# Mutating a minibinder against a Nostoc TIR domain protein

The target is a toll/interleukin-1 receptor (TIR) domain-containing protein from Nostoc: MNEAIEVFLSYAREDEALLEELVKHLSILQRQKVIKTWYDRQVSAGAETNAEIDEHFNTARIILLLISADFLRSDDCYSTVERAMKRHKVGEARVIPVILRPVDYQGAVFTNLEPLPVDGKPVTQWTNLDAAFANVATGIRKVVEELASKNL

The starting binder has 89 residues: DALEEFREKLEEVIREAREGKIEVLDYFAIDIFEDEDGEIRVLLAYGEGAVTIDFDKVDPELFDEFGRVPEEKAVELLEKFLEEIEKEL

Modelled complex:
Amino acid sequence: MNEAIEVFLSYAREDEALLEELVKHLSILQRQKVIKTWYDRQVSAGAETNAEIDEHFNTARIILLLISADFLRSDDCYSTVERAMKRHKVGEARVIPVILRPVDYQGAVFTNLEPLPVDGKPVTQWTNLDAAFANVATGIRKVVEELASKNL
Amino acid sequence: DALEEFREKLEEVIREAREGKIEVLDYFAIDIFEDEDGEIRVLLAYGEGAVTIDFDKVDPELFDEFGRVPEEKAVELLEKFLEEIEKEL
Repeated sequence: MNEAIEVFLSYAREDEALLEELVKHLSILQRQKVIKTWYDRQVSAGAETNAEIDEHFNTARIILLLISADFLRSDDCYSTVERAMKRHKVGEARVIPVILRPVDYQGAVFTNLEPLPVDGKPVTQWTNLDAAFANVATGIRKVVEELASKNL
Repeated sequence: DALEEFREKLEEVIREAREGKIEVLDYFAIDIFEDEDGEIRVLLAYGEGAVTIDFDKVDPELFDEFGRVPEEKAVELLEKFLEEIEKEL
């Protein structure tokens, strides 16, 4: 019995709508319990504790970094990137940059990772947003299959 | 028109894939998603263009446990998209 692969999504609050669209393209995998997505929801009072966020982060096998200028500008998001890259380098998690909006990320620690969508074209620059997210989902499904076949 | 160009490419790829000259998944991306109304849709993308149809129009057995369509079943899915597109033209 294989457990669902936990996917942690790191994003800037300004990108919540784009995150929700991406999650719709992963919904079938979630319904089939192949993956389980988690992300820090934006709430007013009663926001989730750092301990809860750390629990999901530390158990994730896939960490999606939703890249935008707002993401790179956020100290909290960038701290998450540094933690994610440490887990990636030791093989605990697969970090995947997803380029949401046009941004110069030269010099970022994740620059050498293969991004999604293909060639790193920002999702919002595609003429059809659903085609952009289909490309992202295809790449994510491939990683999910790779991790499942390794029986980890 | 864009839909007609998509249809023409779809027919070309179906024909050549049946002849064993190409693989469908080298040209098209296939995805299943839930739209804003909660309806399950199937998307066929070529480059930056895409067409969607309702999931109830396709055989669910075409999809594997990871939501992917294997190459040997991809032609059948493309034929269903062609059929649906032709209803719109």

The site is mostly helical, covering target residues from E21 to V34 and from K121 to A148. All structures and binding effects here are computed estimates that have not been checked by experiment. Each mutant changes the binder and is compared with the best design so far.

## R68E

R68 sits in a binder loop. The starting design has no reliable docked position, so its contacts are unknown.

The modelled interaction gets stronger, and R68E is kept. E68 forms a salt bridge with target R141, although it also lies near the like-charged target E145. Removing a positive charge beside R141 probably helps the binder settle.

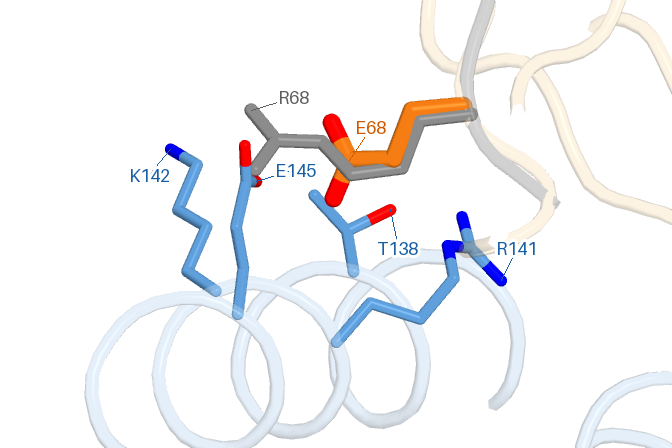
R68E near target R141 and E145, with the old side chain gray, the new one orange and target residues blue. In every panel, a dashed line is a polar contact in that particular model; the description keeps to bonds found in a majority of the models.

## F33G

F33, in the binder's first strand, rests against target H25.

Predicted binding drops sharply, and the binder no longer docks convincingly. Glycine removes the ring and makes the backbone more flexible, so both the contact and the strand likely suffer.

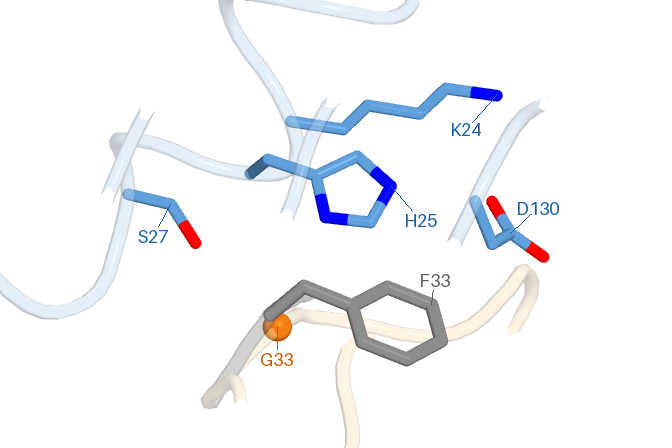
F33G with target K24, H25 and S27.

## E34R + E68W

Binder E34, also in the first strand, makes a backbone-to-backbone hydrogen bond with target K24 and a salt bridge with target R31. E68 pairs with target R141.

This pair is predicted to impair binding severely, leaving no dependable pose. Both salt-bridging acids are gone, and an arginine at 34 could repel target R31, but the two effects can't be separated here.

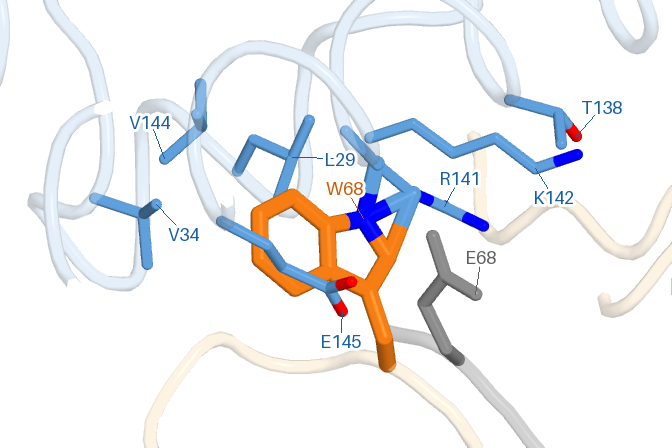
E68W with target T138, R141, K142 and E145.

## E48D + A50V

Loop residue E48 hydrogen-bonds to target T127. A50, in the third strand, only grazes target N128 and A131.

The modelled interaction is essentially unchanged, and neither mutation is kept. D48 retains the hydrogen bond and V50 sits more snugly against N128 and A131, while binder A45 loses contact with A131. The gain and loss may cancel.

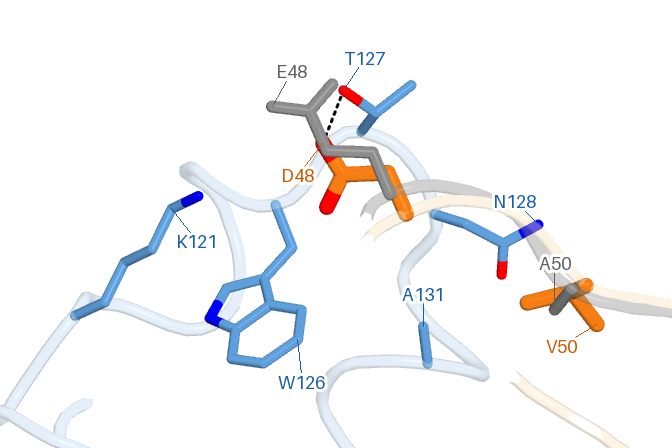
E48D + A50V with target K121, T127, N128 and A131.

## E48D + F66Y

The shortening of E48, the partner of target T127, now comes with a change at loop residue F66. Its ring lies against target M1, V34, V144, E145 and A148.

The modelled interaction gets weaker and the pose becomes uncertain. Since E48D was tolerated alongside A50V, the likelier cause is tyrosine's hydroxyl entering a largely nonpolar patch.

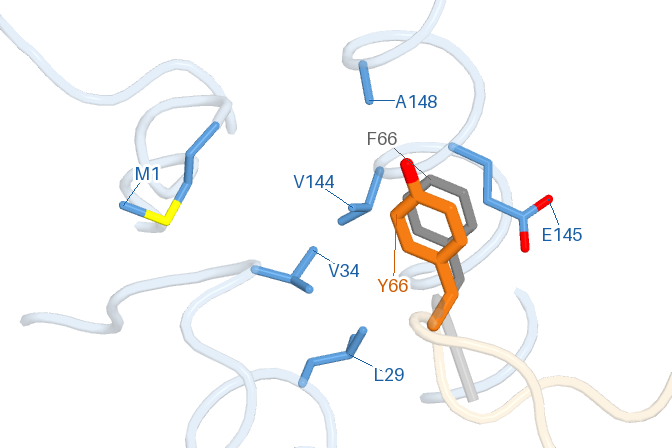
F66Y with target V34, V144, E145 and A148.

## D31M + E68Q

Binder D31, in the first strand, hydrogen-bonds to target H25 and touches A134. Both it and E68 form salt bridges with target R141.

Predicted binding is far weaker, with no settled placement. Neutralizing both partners of R141 is a plausible reason, though neither mutation is isolated.

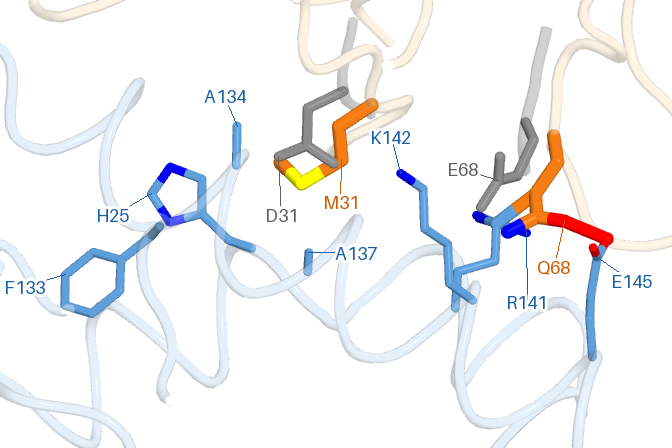
D31M + E68Q with target H25, A134, R141 and E145.

## F66H

This mutant swaps only the ring that contacts target V34, V144 and their neighbors.

The modelled interaction weakens greatly, and docking becomes unreliable. Histidine is smaller and more polar than phenylalanine, which probably makes it a poor match for those valines.

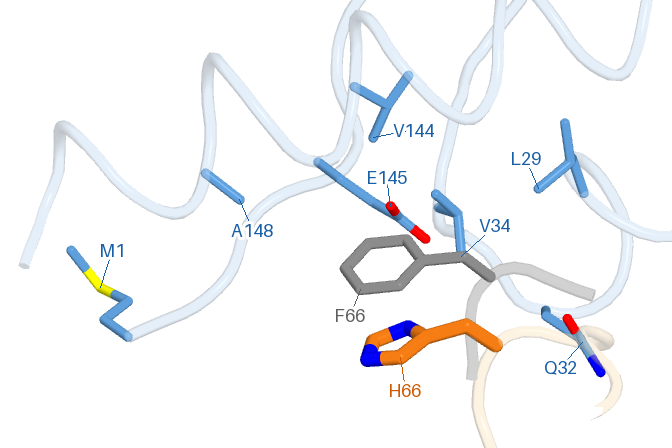
F66H with target L29, V34, V144 and A148.

## E48H

Histidine replaces the glutamate that hydrogen-bonds to target T127.

A large loss of predicted binding follows, along with the loss of a defined pose. Aspartate could hold that bond, so the position seems to favor an acid, perhaps helped by nearby target K121.

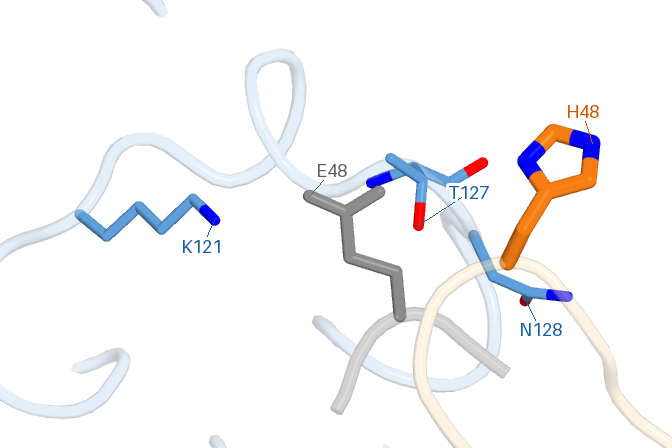
E48H with target K121, T127 and N128.

## D31E

Binder D31 contacts target H25, A134 and R141. Glutamate keeps its charge and adds one methylene.

This is predicted to impair binding badly, and no trustworthy pose remains. Charge alone is not enough: aspartate's shorter reach probably lets it meet H25 and R141 together.

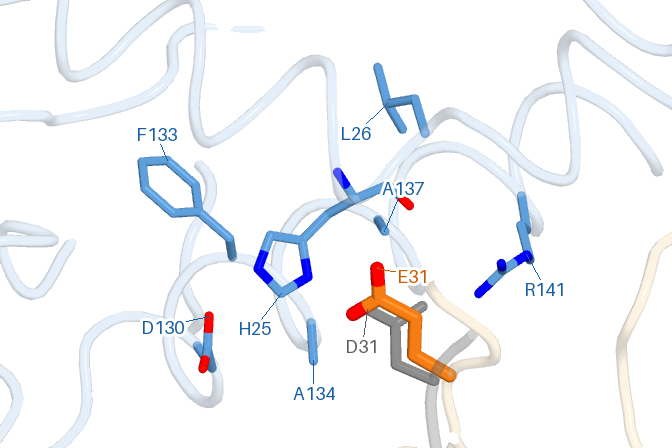
D31E with target H25, A134 and R141.

## I40L + E68S

I40, in the second strand, only brushes target R31. E68 pairs with target R141 but sits close to E145.

The modelled interaction gets much stronger, and both mutations are carried forward. L40 now leans on target R31, and S68 hydrogen-bonds to E145. Two more hydrogen bonds appear, from binder E34 to target S27 and from the binder's G38 backbone to R31.

The salt bridge at 68 is therefore dispensable in this design. Better packing around R31 and relief of repulsion with E145 could each contribute.

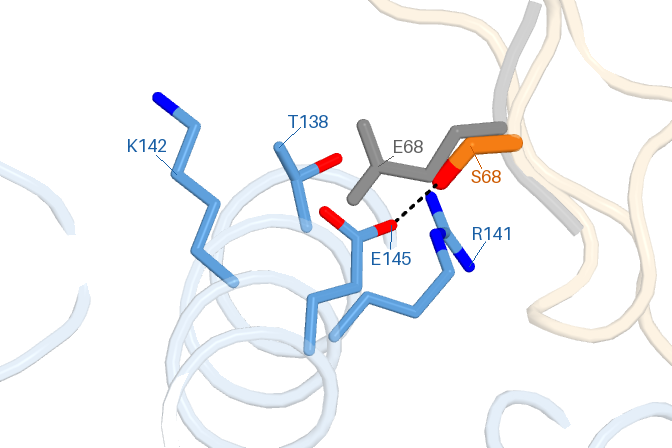
E68S with target R141 and E145.

## L43F + G67Y

Second-strand L43 rests against target D130, while loop residue G67 lightly contacts target I28, Q32 and R141.

Predicted binding falls steeply, and the binder has no clear placement. Either ring might crowd the interface, and losing glycine could also distort the loop that carries F66.

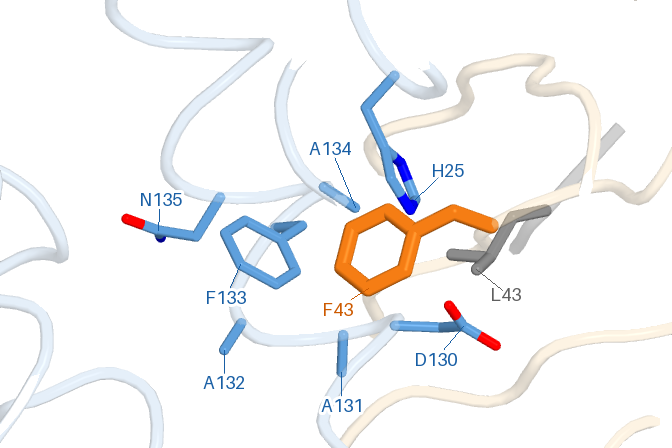
L43F laid onto the earlier design's pose, with target H25, D130 and A134.

## E65Y + F66Y

Binder E65 skims target Q32 and V34. Its neighbor F66 sits against target V34, V144, E145 and A148.

The mutant is predicted to bind far more weakly and loses its defined pose. Both mutants containing Y66 have now fared poorly, which casts suspicion on the hydroxyl, although Y65 may add to the damage.

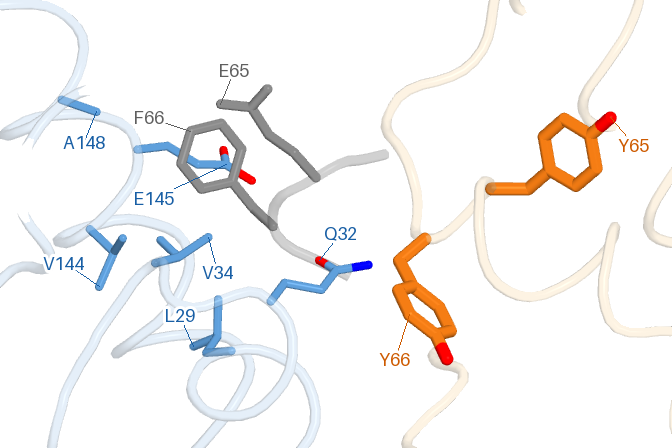
E65Y + F66Y laid onto the earlier design's pose, with target Q32, V34, V144 and A148.

## G49E + L62D

G49, in the third strand, makes slight contact with target A131. Loop residue L62 has no consistent target contact.

Together they are predicted to improve binding, so both stay. E49 only grazes target T127 and A131, and D62 still has no regular partner. Elsewhere, binder A50 settles against A131 and F66 gains side-chain contact and a backbone hydrogen bond with target R141, while binder I30 loses its backbone bond to R141. The benefit may come from a small shift in seating, but the mutated residues' own contacts don't explain it.

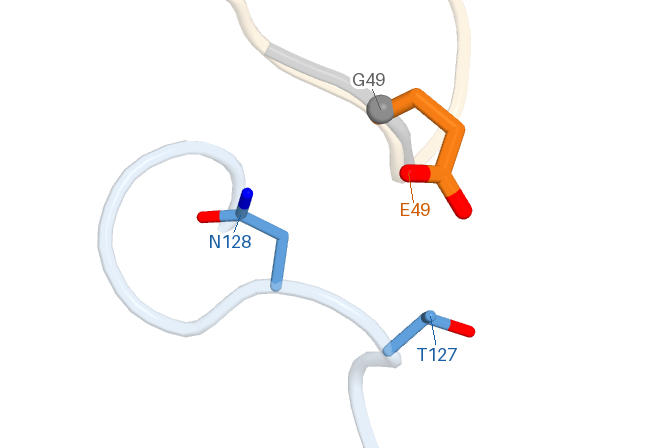
G49E with target T127 and N128.

## S68W + I85V

S68 hydrogen-bonds to target E145. I85, in the binder's second helix, has no steady contact with the target.

Predicted binding stays about level, and the pair is not kept. W68 spreads over target T138, R141 and K142 and still bonds to E145. Binder E48 gains contact with target K121 and binder D64 moves away from E145, but binder E34 loses its hydrogen bond to target S27.

Tryptophan fits here, which points toward E34R as the problem in E34R + E68W, although the background has since changed.

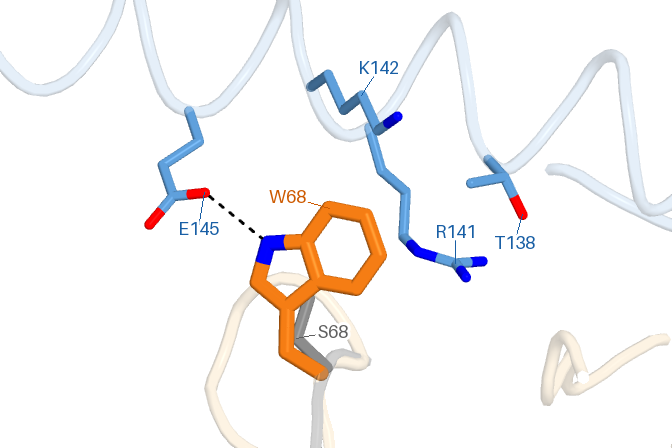
S68W with target T138, R141, K142 and E145.

## D35E + F66I

First-strand D35 just reaches target K24. F66 now contacts target L29, V34, R141, V144, E145 and A148, and its backbone hydrogen-bonds to R141.

The modelled interaction gets much weaker. I66 reaches only L29, V34 and E145, and the bond to R141 is gone. The contacts of binder S68 with E145 and binder A50 with A131 also disappear. E35 has no lasting partner, though binder E36 gains a salt bridge with K24. The likeliest explanation is that branched isoleucine cannot cover the patch as a flat ring does.

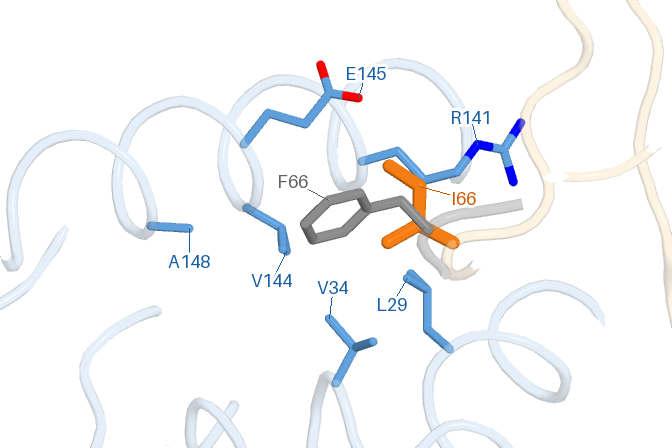
F66I with target L29, V34, R141, V144, E145 and A148.

## I85V

This time the helix residue I85, which has no regular target partner, is trimmed on its own.

Predicted binding hardly moves, and I85 is retained. V85 also stays clear of the target, suggesting that it was not masking a large effect of S68W.

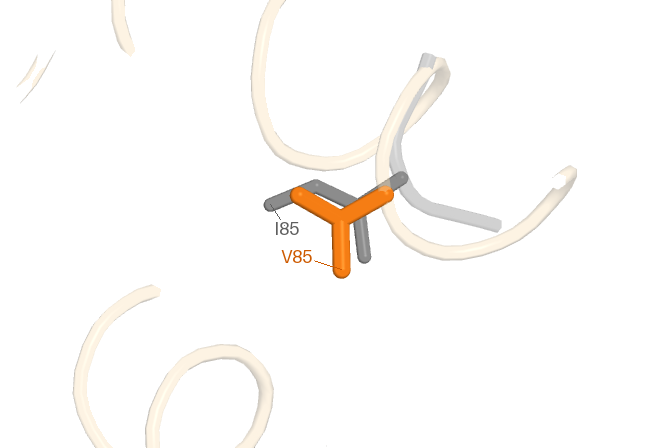
I85V, with no target residue close enough to be drawn.

## E34D + L43K

Binder E34 hydrogen-bonds to target S27 and the K24 backbone, and forms a salt bridge with target R31. L43 lies against target D130.

These mutations are predicted to impair binding heavily. Yet D34 keeps those interactions and adds a backbone bond to S27. K43 forms a salt bridge with D130 and hydrogen-bonds to its backbone and to target H25, while binder A50 also reaches D130.

The contacts don't explain the loss. Burying a lysine or pulling a shorter acid toward R31 might cost more than the new bonds return.

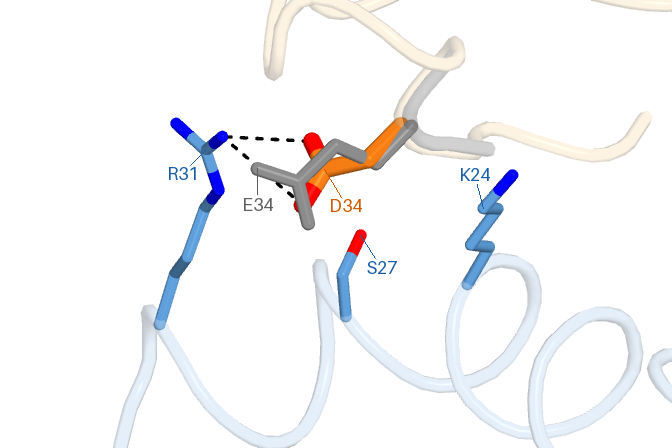
E34D with target K24, S27 and R31.

## What this target wants from a binder

The best design overall carries I40L + G49E + L62D + R68S relative to the start. It docks confidently and is predicted to bind far better: DALEEFREKLEEVIREAREGKIEVLDYFAIDIFEDEDGELRVLLAYGEEAVTIDFDKVDPEDFDEFGSVPEEKAVELLEKFLEEIEKEL

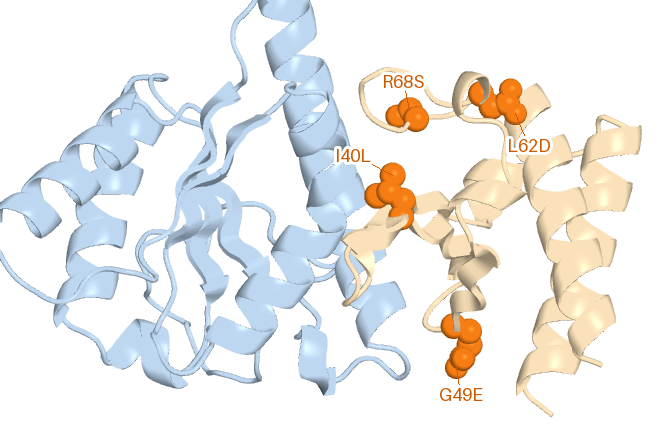
The final complex, with the target pale blue, the binder pale orange and side chains that differ from the start as orange spheres.

The predictions favor a first strand that lies along the target helix containing K24 to R31. Binder position 31 wants aspartate to bridge target H25 and R141, and F33 supplies a ring against H25. Binder I32 contacts target I28, while E34 ties together target K24, S27 and R31, with L40 also resting on R31.

At the hydrophobic patch around target L29, V34, V144 and A148, the models prefer phenylalanine at binder position 66 to histidine, and probably to tyrosine or isoleucine. Position 48 favors an acid, with glutamate reaching both target K121 and T127. Position 68 is more permissive: serine and tryptophan both hydrogen-bond to target E145. Leucine remains the safest choice at 43, though its replacements were only tried in pairs.

The predictions argue against lengthening D31, stripping the ring from F33, or placing histidine at 48 or arginine at 68. Arginine at 34 and bulk at 67 are also suspect. Extra contacts alone are a poor guide, since several mutants gain them with no improvement in predicted binding.